# Substitutions in a minibinder against HspQ

The target was the heat shock protein HspQ from Pseudomonadota, and the sequence used may represent one domain of it. The binder was a 92-residue minibinder.

Target sequence: MGTVTKITRAKFSVGELIHHRLFDYRGVIVDVDGKCQAPDDWYDQVARSRPPKDKPWYHVLVHGSSQSTYVAEQNLEPDPSSDPIDHPLL

Starting binder: SRVLNALKRLFERLKNSKKSREALRIVREFEPELAKLLEEQGGGEQKERRLLKIAEEDPEAAESIYKILVFYMKKKEVRAFANFLFNFLFSQ

In silico complex, binder last:
Amino acid sequence: MGTVTKITRAKFSVGELIHHRLFDYRGVIVDVDGKCQAPDDWYDQVARSRPPKDKPWYHVLVHGSSQSTYVAEQNLEPDPSSDPIDHPLL
Amino acid sequence: SRVLNALKRLFERLKNSKKSREALRIVREFEPELAKLLEEQGGGEQKERRLLKIAEEDPEAAESIYKILVFYMKKKEVRAFANFLFNFLFSQ
């Protein structure tokens, strides 16, 4: 392997229920990126706490909403509730 | 609409009075469609709390929301504004 292999150890997996530390919502992970894949313009406008881009980021379906979010690993924790997630895509 | 009222309150508190008037005019222009989209989105209590906190404590974020409003509503993209606002409030 002549090229540098990016090693990312995601704390959470697809299907895992999570809680957002800062914004206090529950959701379910539907995809994982080993690093931030958002365009720089998005990051500059949205990710105001400047979470590391080189750590995992997660696509989350938000409980009680029709929407999804893109969340840095440091801002997630396991869902303390484990109740089902209410989302139209599930 | 609790979310729409919170958004209006946020724009009422912009330091630049020209921007405040412009934002409120835009919201009034698109109010029926915007209110419907914000309601369909869900998460109304969470959105209201985040918007009110920003209005009271975070003028830089309020300015960003103003810029997002202007950007999308110039193009009459009301759904895109509502979607981006959700991510502005809850992503990272």

The site on HspQ included a helix carrying Trp42, Gln45 and Val46, the following loop with Arg48, a patch around Phe23 and Tyr25, and the stretch from Val62 to Tyr70. The binder met it mainly with its fifth helix and C-terminal tail.

All structures and outcomes here were computational predictions, not laboratory measurements. Each candidate was built from and compared with the parent sequence, meaning the best design up to that point.

## 1. Positions 40, 84 and 86

Changing binder Glu40 to Thr, Phe84 to Thr and Phe86 to Leu gave a large predicted loss. In the parent sequence, Phe84 lay against target Trp42, Gln45 and Val46, while Phe86 covered target Val62, Ser65, Gln67 and Thr69. Glu40 only grazed target Ser66. The candidate had no reliable binding pose. Replacing both rings with smaller side chains probably removed useful packing, although the substitutions could not be judged separately.

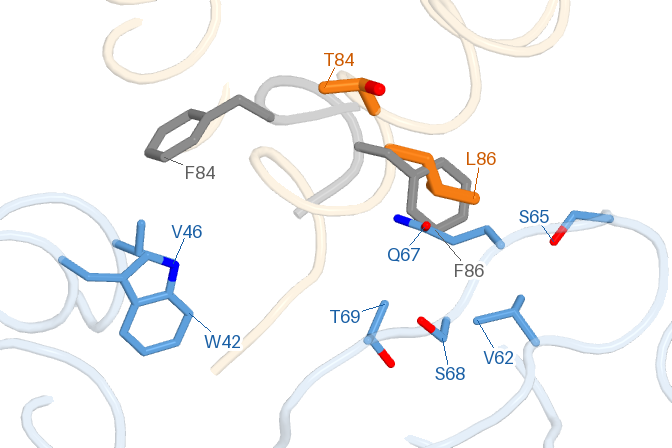
Binder Phe86 to Leu and Phe84 to Thr near target Trp42, Val46, Val62 and Gln67, with old side chains in gray, new ones in orange and target residues in blue. Each close-up shows one of several predicted models, with close polar atoms joined by dashes; only those that persist from model to model count as bonds in the text.

## 2. Positions 88, 90 and 91

With binder Phe88 to Ile, Phe90 to Leu and Ser91 to Pro, the candidate was a far poorer predicted binder. Phe88 had rested on target Gln45 and Arg48, and Phe90 on target Phe23 and Tyr25. Ser91 had touched target Trp42 and hydrogen-bonded to the backbone of target Tyr70. No placement could now be trusted. Aliphatic side chains lack a ring's flat face, and proline restricts the backbone and has no hydroxyl, so any of the three may have contributed.

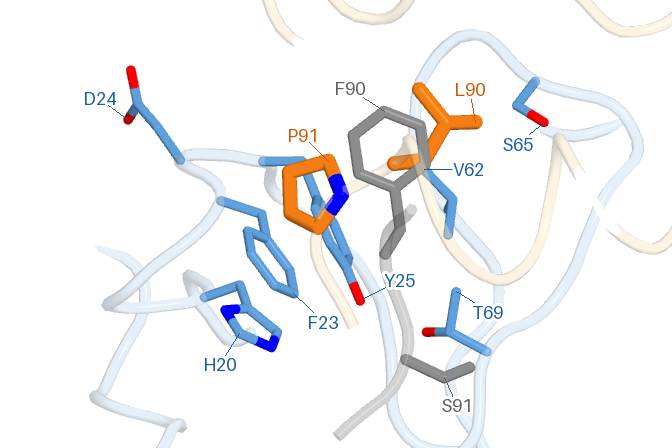
Binder Ser91 to Pro and Phe90 to Leu, overlaid on the parent's pose, near target Phe23, Tyr25 and Thr69.

## 3. Positions 61, 84 and 90

A large predicted loss followed binder Ala61 to Glu, Phe84 to Ser and Phe90 to Trp. Ala61, in the fourth helix, had just reached target Arg48. Glutamate might in principle pair with that arginine, but the binding mode became too uncertain to read. Serine offered little surface to the target's Trp42 helix, and tryptophan may have been too bulky beside target Phe23 and Tyr25.

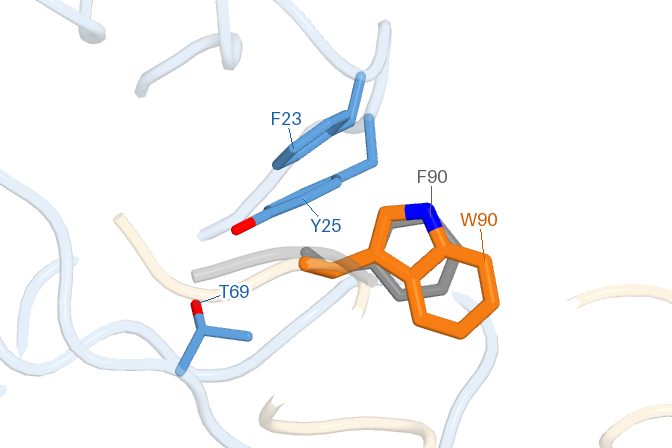
Binder Phe90 to Trp beside target Phe23, Tyr25 and Thr69.

## 4. Positions 84, 88 and 91

Binder Phe84 to Val, Phe88 to Met and Ser91 to Asn together made a much poorer predicted binder. All three original residues had met the target's helix at Trp42 or Gln45, and the candidate could not be placed with confidence. Valine and methionine kept the hydrophobic character, which hinted that shape also mattered, but the larger asparagine could equally have been responsible.

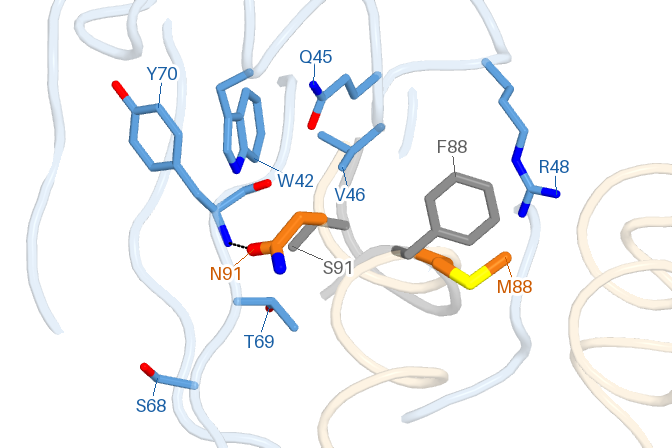
Binder Ser91 to Asn and Phe88 to Met near target Trp42, Gln45, Arg48 and Tyr70.

## 5. Positions 40, 41 and 91

The combination of binder Glu40 to Ala, Gln41 to Met and Ser91 to Asp produced a large predicted loss. Gln41, in the second helix, had leaned on target Gln67 and formed a main-chain hydrogen bond with target Ser66, which methionine could in principle retain. Aspartate put a charge where serine had bonded to the target Tyr70 backbone. That was a plausible cause, but no dependable pose emerged to check it.

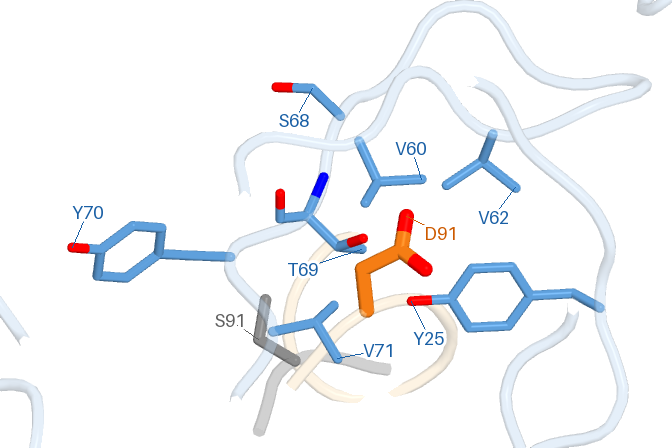
Binder Ser91 to Asp, superimposed on the parent's pose, near target Thr69, Tyr70 and Val71.

## 6. Positions 61, 86 and 87

The candidate carrying binder Ala61 to Asn, Phe86 to Gln and Asn87 to Met was a far poorer predicted binder. Asn87 had only skimmed target Val46, Ser68, Thr69 and Tyr70, whereas Phe86 had been well seated on the surface around target Val62. The arrangement of the new complex was unresolved. Trading that ring for a polar amide may have weakened the packing, and the larger residues at 61 and 87 may have added crowding.

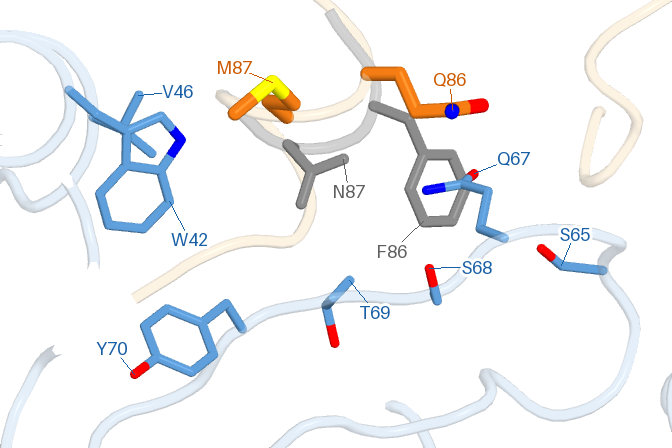
Binder Phe86 to Gln and Asn87 to Met near target Val46, Gln67, Thr69 and Tyr70.

## 7. Position 68

Binder Ile68 to Met left predicted binding about the same. Both side chains, projecting from the fourth helix, only brushed target Gln45, so exchanging one hydrophobic residue for another altered little there. Binder Phe84 lost its contact with target Val46 at no evident cost. The parent sequence was retained.

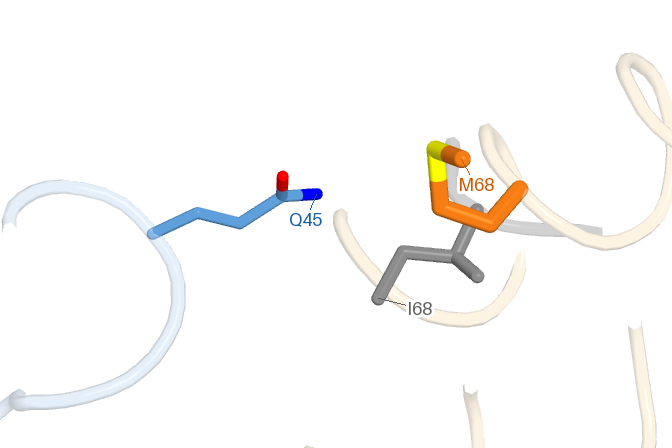
Binder Ile68 to Met next to target Gln45.

## 8. Position 35

Binder Ala35 to Glu resulted in a predicted loss. Neither residue at this second-helix position had a persistent contact with HspQ, so the interface did not explain the outcome. The added charge may have acted within the binder itself.

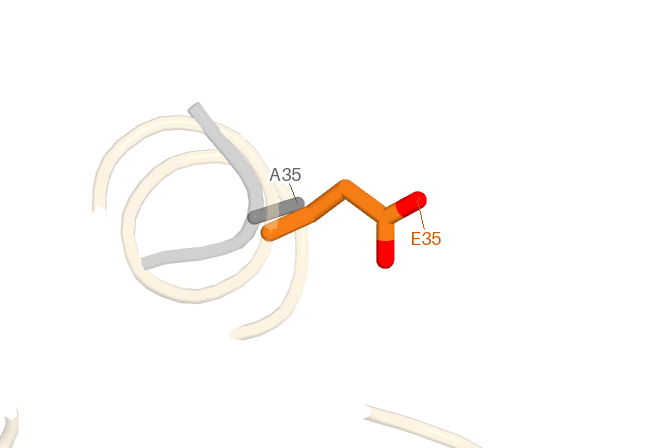
Binder Ala35 to Glu, with no target residue near enough to be drawn.

## 9. Position 58

Predicted binding was essentially unchanged by binder Asp58 to Trp. This loop residue had formed a salt bridge with target Arg48, and tryptophan packed against the same arginine instead. Aromatic rings can interact favorably with a guanidinium group, which may have compensated. Elsewhere, binder Gln46 gained a hydrogen bond to the target Asp24 backbone, and binder Phe84 left target Val46. The substitution was not kept.

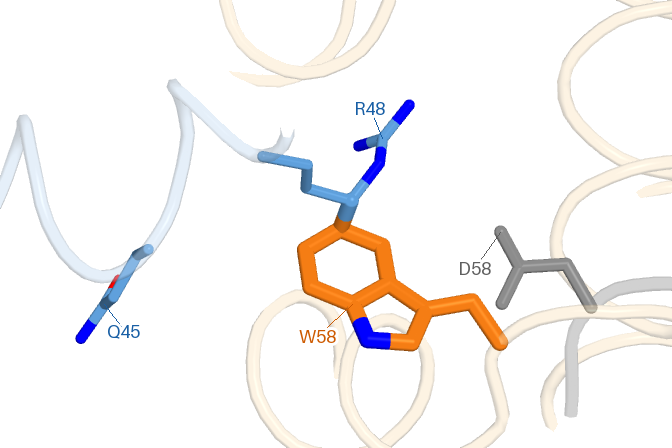
Binder Asp58 to Trp near target Gln45 and Arg48.

## 10. Positions 35, 46 and 68

Binder Ala35 to Glu, Gln46 to Leu and Ile68 to Met together gave a large predicted gain. Gln46, in the third helix, had been in marginal contact with target Asp24 and Tyr25. Leucine packed against Tyr25, offering a nonpolar surface to its ring. Glu35 stayed away from the target, Met68 still only brushed target Gln45, and binder Phe84 again left target Val46.

Because the other two substitutions had not helped individually, leucine was the likeliest contributor. It was not tested alone, however, so a joint effect remained possible. All three were carried into the new parent sequence.

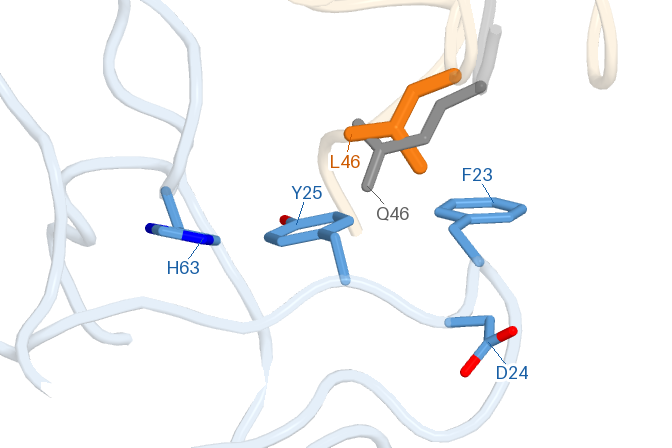
Binder Gln46 to Leu beside target Phe23, Asp24, Tyr25 and His63.

## 11. Position 58

Binder Asp58 to Lys made the candidate a much poorer predicted binder. The salt bridge with target Arg48 disappeared, and lysine found no lasting partner on HspQ. Since tryptophan had been tolerated in the earlier parent sequence, the missing salt bridge was probably not the whole explanation. Repulsion between like charges, with no replacement contact, fitted both results better.

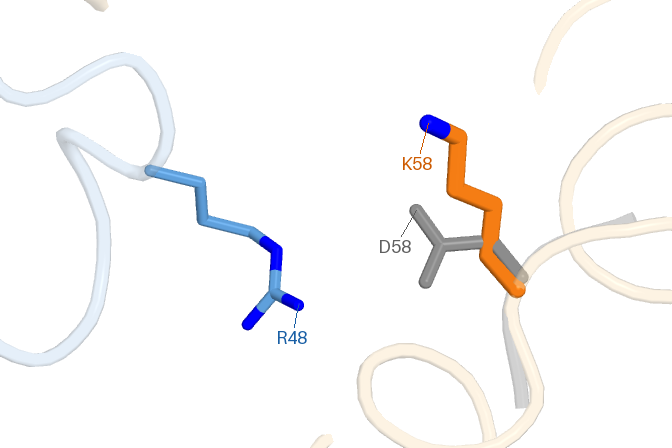
Binder Asp58 to Lys near target Arg48.

## 12. Position 61

With binder Ala61 to Gly, the candidate was a better predicted binder. Both residues lay at the edge of contact with target Arg48, and no new interaction accounted for the improvement. Glycine usually destabilizes a helix, but removing the methyl group may have eased a tight fit here. Gly61 joined the parent sequence.

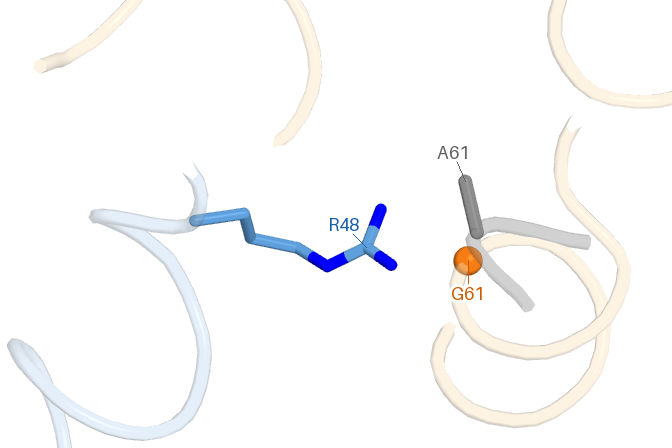
Binder Ala61 to Gly near target Arg48.

## 13. Position 91

Binder Ser91 to Ala caused a large predicted loss. Alanine still met target Trp42 and added contact with target Thr69, while binder Gln92 gained a hydrogen bond to the target Val46 backbone. However, the hydrogen bond from position 91 to the target Tyr70 backbone was gone. This suggested that a small, well-placed hydroxyl was worth more than the added contacts, consistent with the earlier losses in candidates containing proline, asparagine or aspartate here.

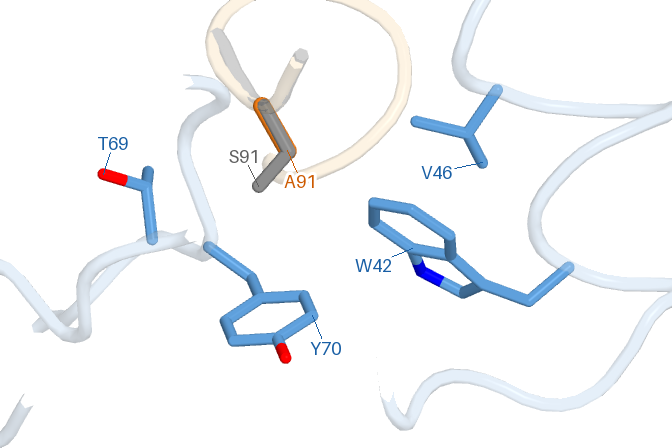
Binder Ser91 to Ala among target Trp42, Val46, Thr69 and Tyr70.

## 14. Position 90

A far poorer predicted binder came from binder Phe90 to Tyr. The residue kept its packing and backbone hydrogen bond with target Tyr25, but exchanged target Phe23 for Val62 and Thr69. Binder Phe84 also lost target Gln45, and binder Gln41 gained a backbone hydrogen bond to target Ser65. The extra hydroxyl may have displaced the ring from a spot closely matched to phenylalanine, a reading compatible with the leucine and tryptophan candidates.

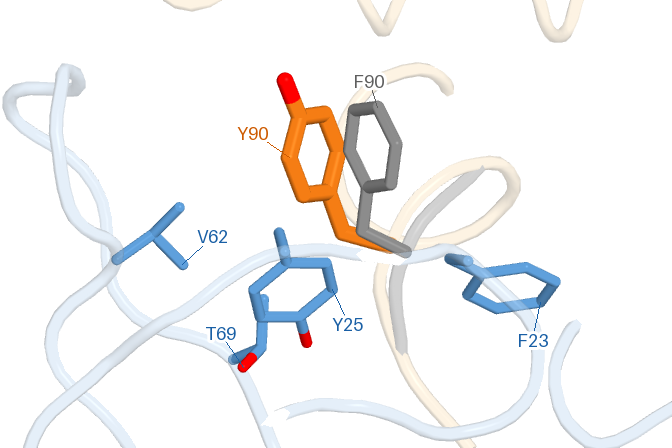
Binder Phe90 to Tyr among target Phe23, Tyr25, Val62 and Thr69.

## 15. Position 61

For binder Gly61 to Ile, the outcome was a large predicted loss. Glycine had sat just within reach of target Arg48, whereas the isoleucine candidate had no credible pose. A bulky, branched side chain probably did not fit, in keeping with glycine's advantage over alanine. Whether the crowding involved HspQ or the binder's own helices was unclear.

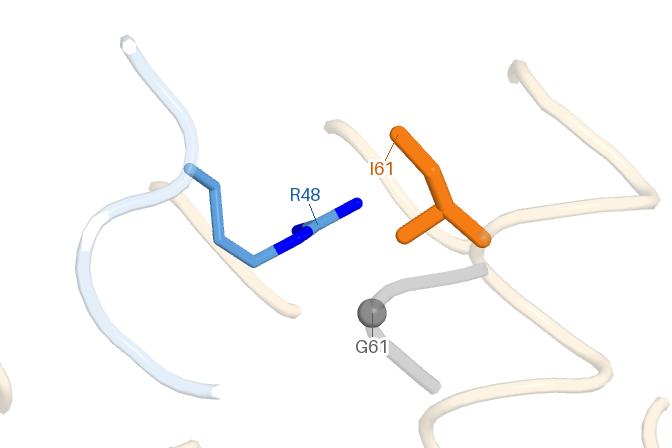
Binder Gly61 to Ile, laid over the parent's pose, near target Arg48.

## 16. Position 88

Binder Phe88 to Asn yielded a much poorer predicted binder. In this parent sequence the ring spanned target Gln45, Val46 and Arg48, but asparagine only grazed the first two. Binder Met68 and Phe84, both now resting on target Gln45 in the parent, lost that contact too. A new hydrogen bond from binder Gln92 to the target Val46 backbone did not compensate. The broad ring appeared to support packing along this whole helix.

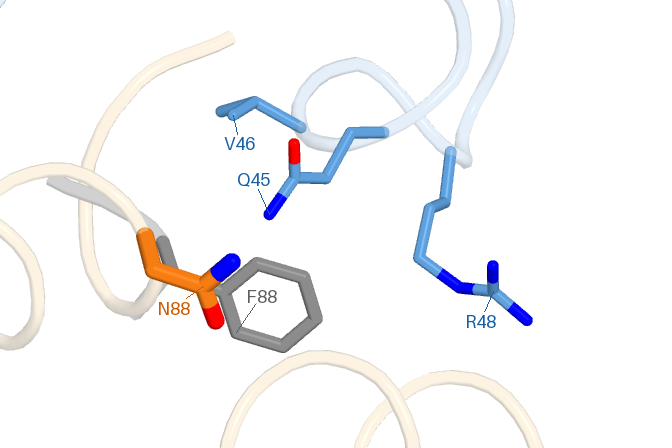
Binder Phe88 to Asn beside target Gln45, Val46 and Arg48.

## 17. Position 46

Shortening binder Leu46 to Ala brought a predicted loss. In the current parent sequence, leucine touched target Phe23, Asp24 and Tyr25 only lightly, and alanine made no consistent contact at all. Binder Gln41 gained a backbone hydrogen bond to target Ser65, without offsetting the change. Leucine therefore contributed here, probably by being long enough to reach the aromatic patch.

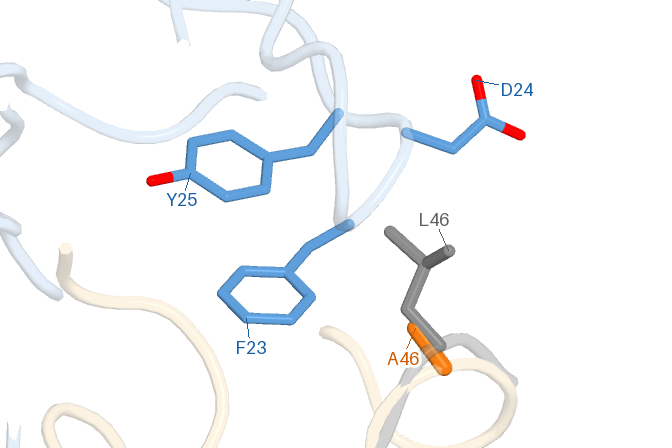
Binder Leu46 to Ala near target Phe23, Asp24 and Tyr25.

## 18. Positions 61, 83 and 86

Binder Gly61 to Ser, Asn83 to Ser and Phe86 to His combined to give a large predicted loss. Asn83 had hydrogen-bonded to target Gln67, which Phe86 also covered. The candidate's position on HspQ was uncertain. Serine might not span that hydrogen bond, histidine is smaller and more polar than phenylalanine, and position 61 had regained a side chain, so the cause could not be assigned.

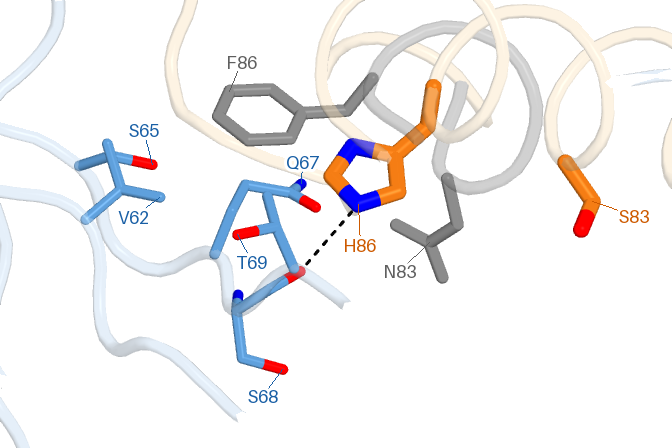
Binder Phe86 to His and Asn83 to Ser near target Val62, Ser65, Gln67 and Thr69.

## The best design and what HspQ favored

Candidate 12 was the best overall. It carried binder Ala35 to Glu, Gln46 to Leu, Ala61 to Gly and Ile68 to Met, and was a far better predicted binder than the start, with a confidently modelled interface.

Final binder: SRVLNALKRLFERLKNSKKSREALRIVREFEPELEKLLEEQGGGELKERRLLKIAEEDPEGAESIYKMLVFYMKKKEVRAFANFLFNFLFSQ

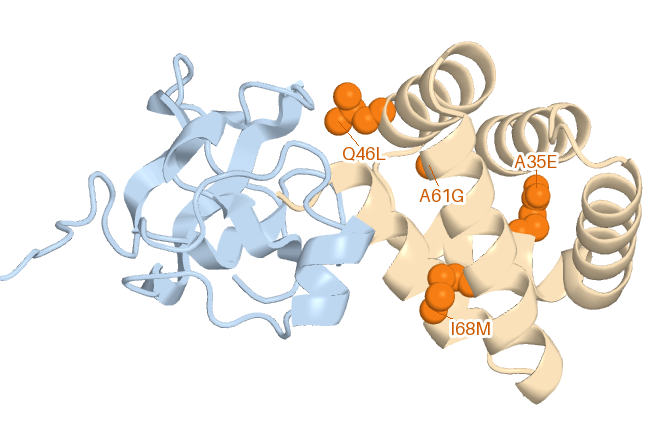
The whole final complex, with HspQ in pale blue, the binder in pale orange and side chains that differ from the start as orange spheres.

The predictions favored keeping the binder's C-terminal core: Phe88 against target Gln45, Val46 and Arg48, Phe90 against target Phe23 and Tyr25, and the Ser91 hydroxyl at the target Tyr70 backbone. Single substitutions supported each of these. Binder Phe84 on target Gln45, Phe86 near target Val62 and Asn83 at target Gln67 also looked worth keeping, though they were changed only in combinations.

Binder Gln92 hydrogen-bonded to target His20, Arg48, Ser49, Tyr70 and Asn75, but was never varied. The binder's main chain at Gln41 and Gly43 paired with target Ser66 and Gly64, and binder Arg50 rested on target Phe23.

Around that core, the predictions favored a hydrophobic side chain of leucine's reach at binder position 46, glycine at 61, and a partner for target Arg48 at 58, where aspartate and tryptophan performed similarly. Glu35 and Met68 showed no benefit on their own. The changes to avoid were a positive charge at 58, bulk at 61, a small polar residue at 88, an added hydroxyl at 90 and removal of the hydroxyl at 91.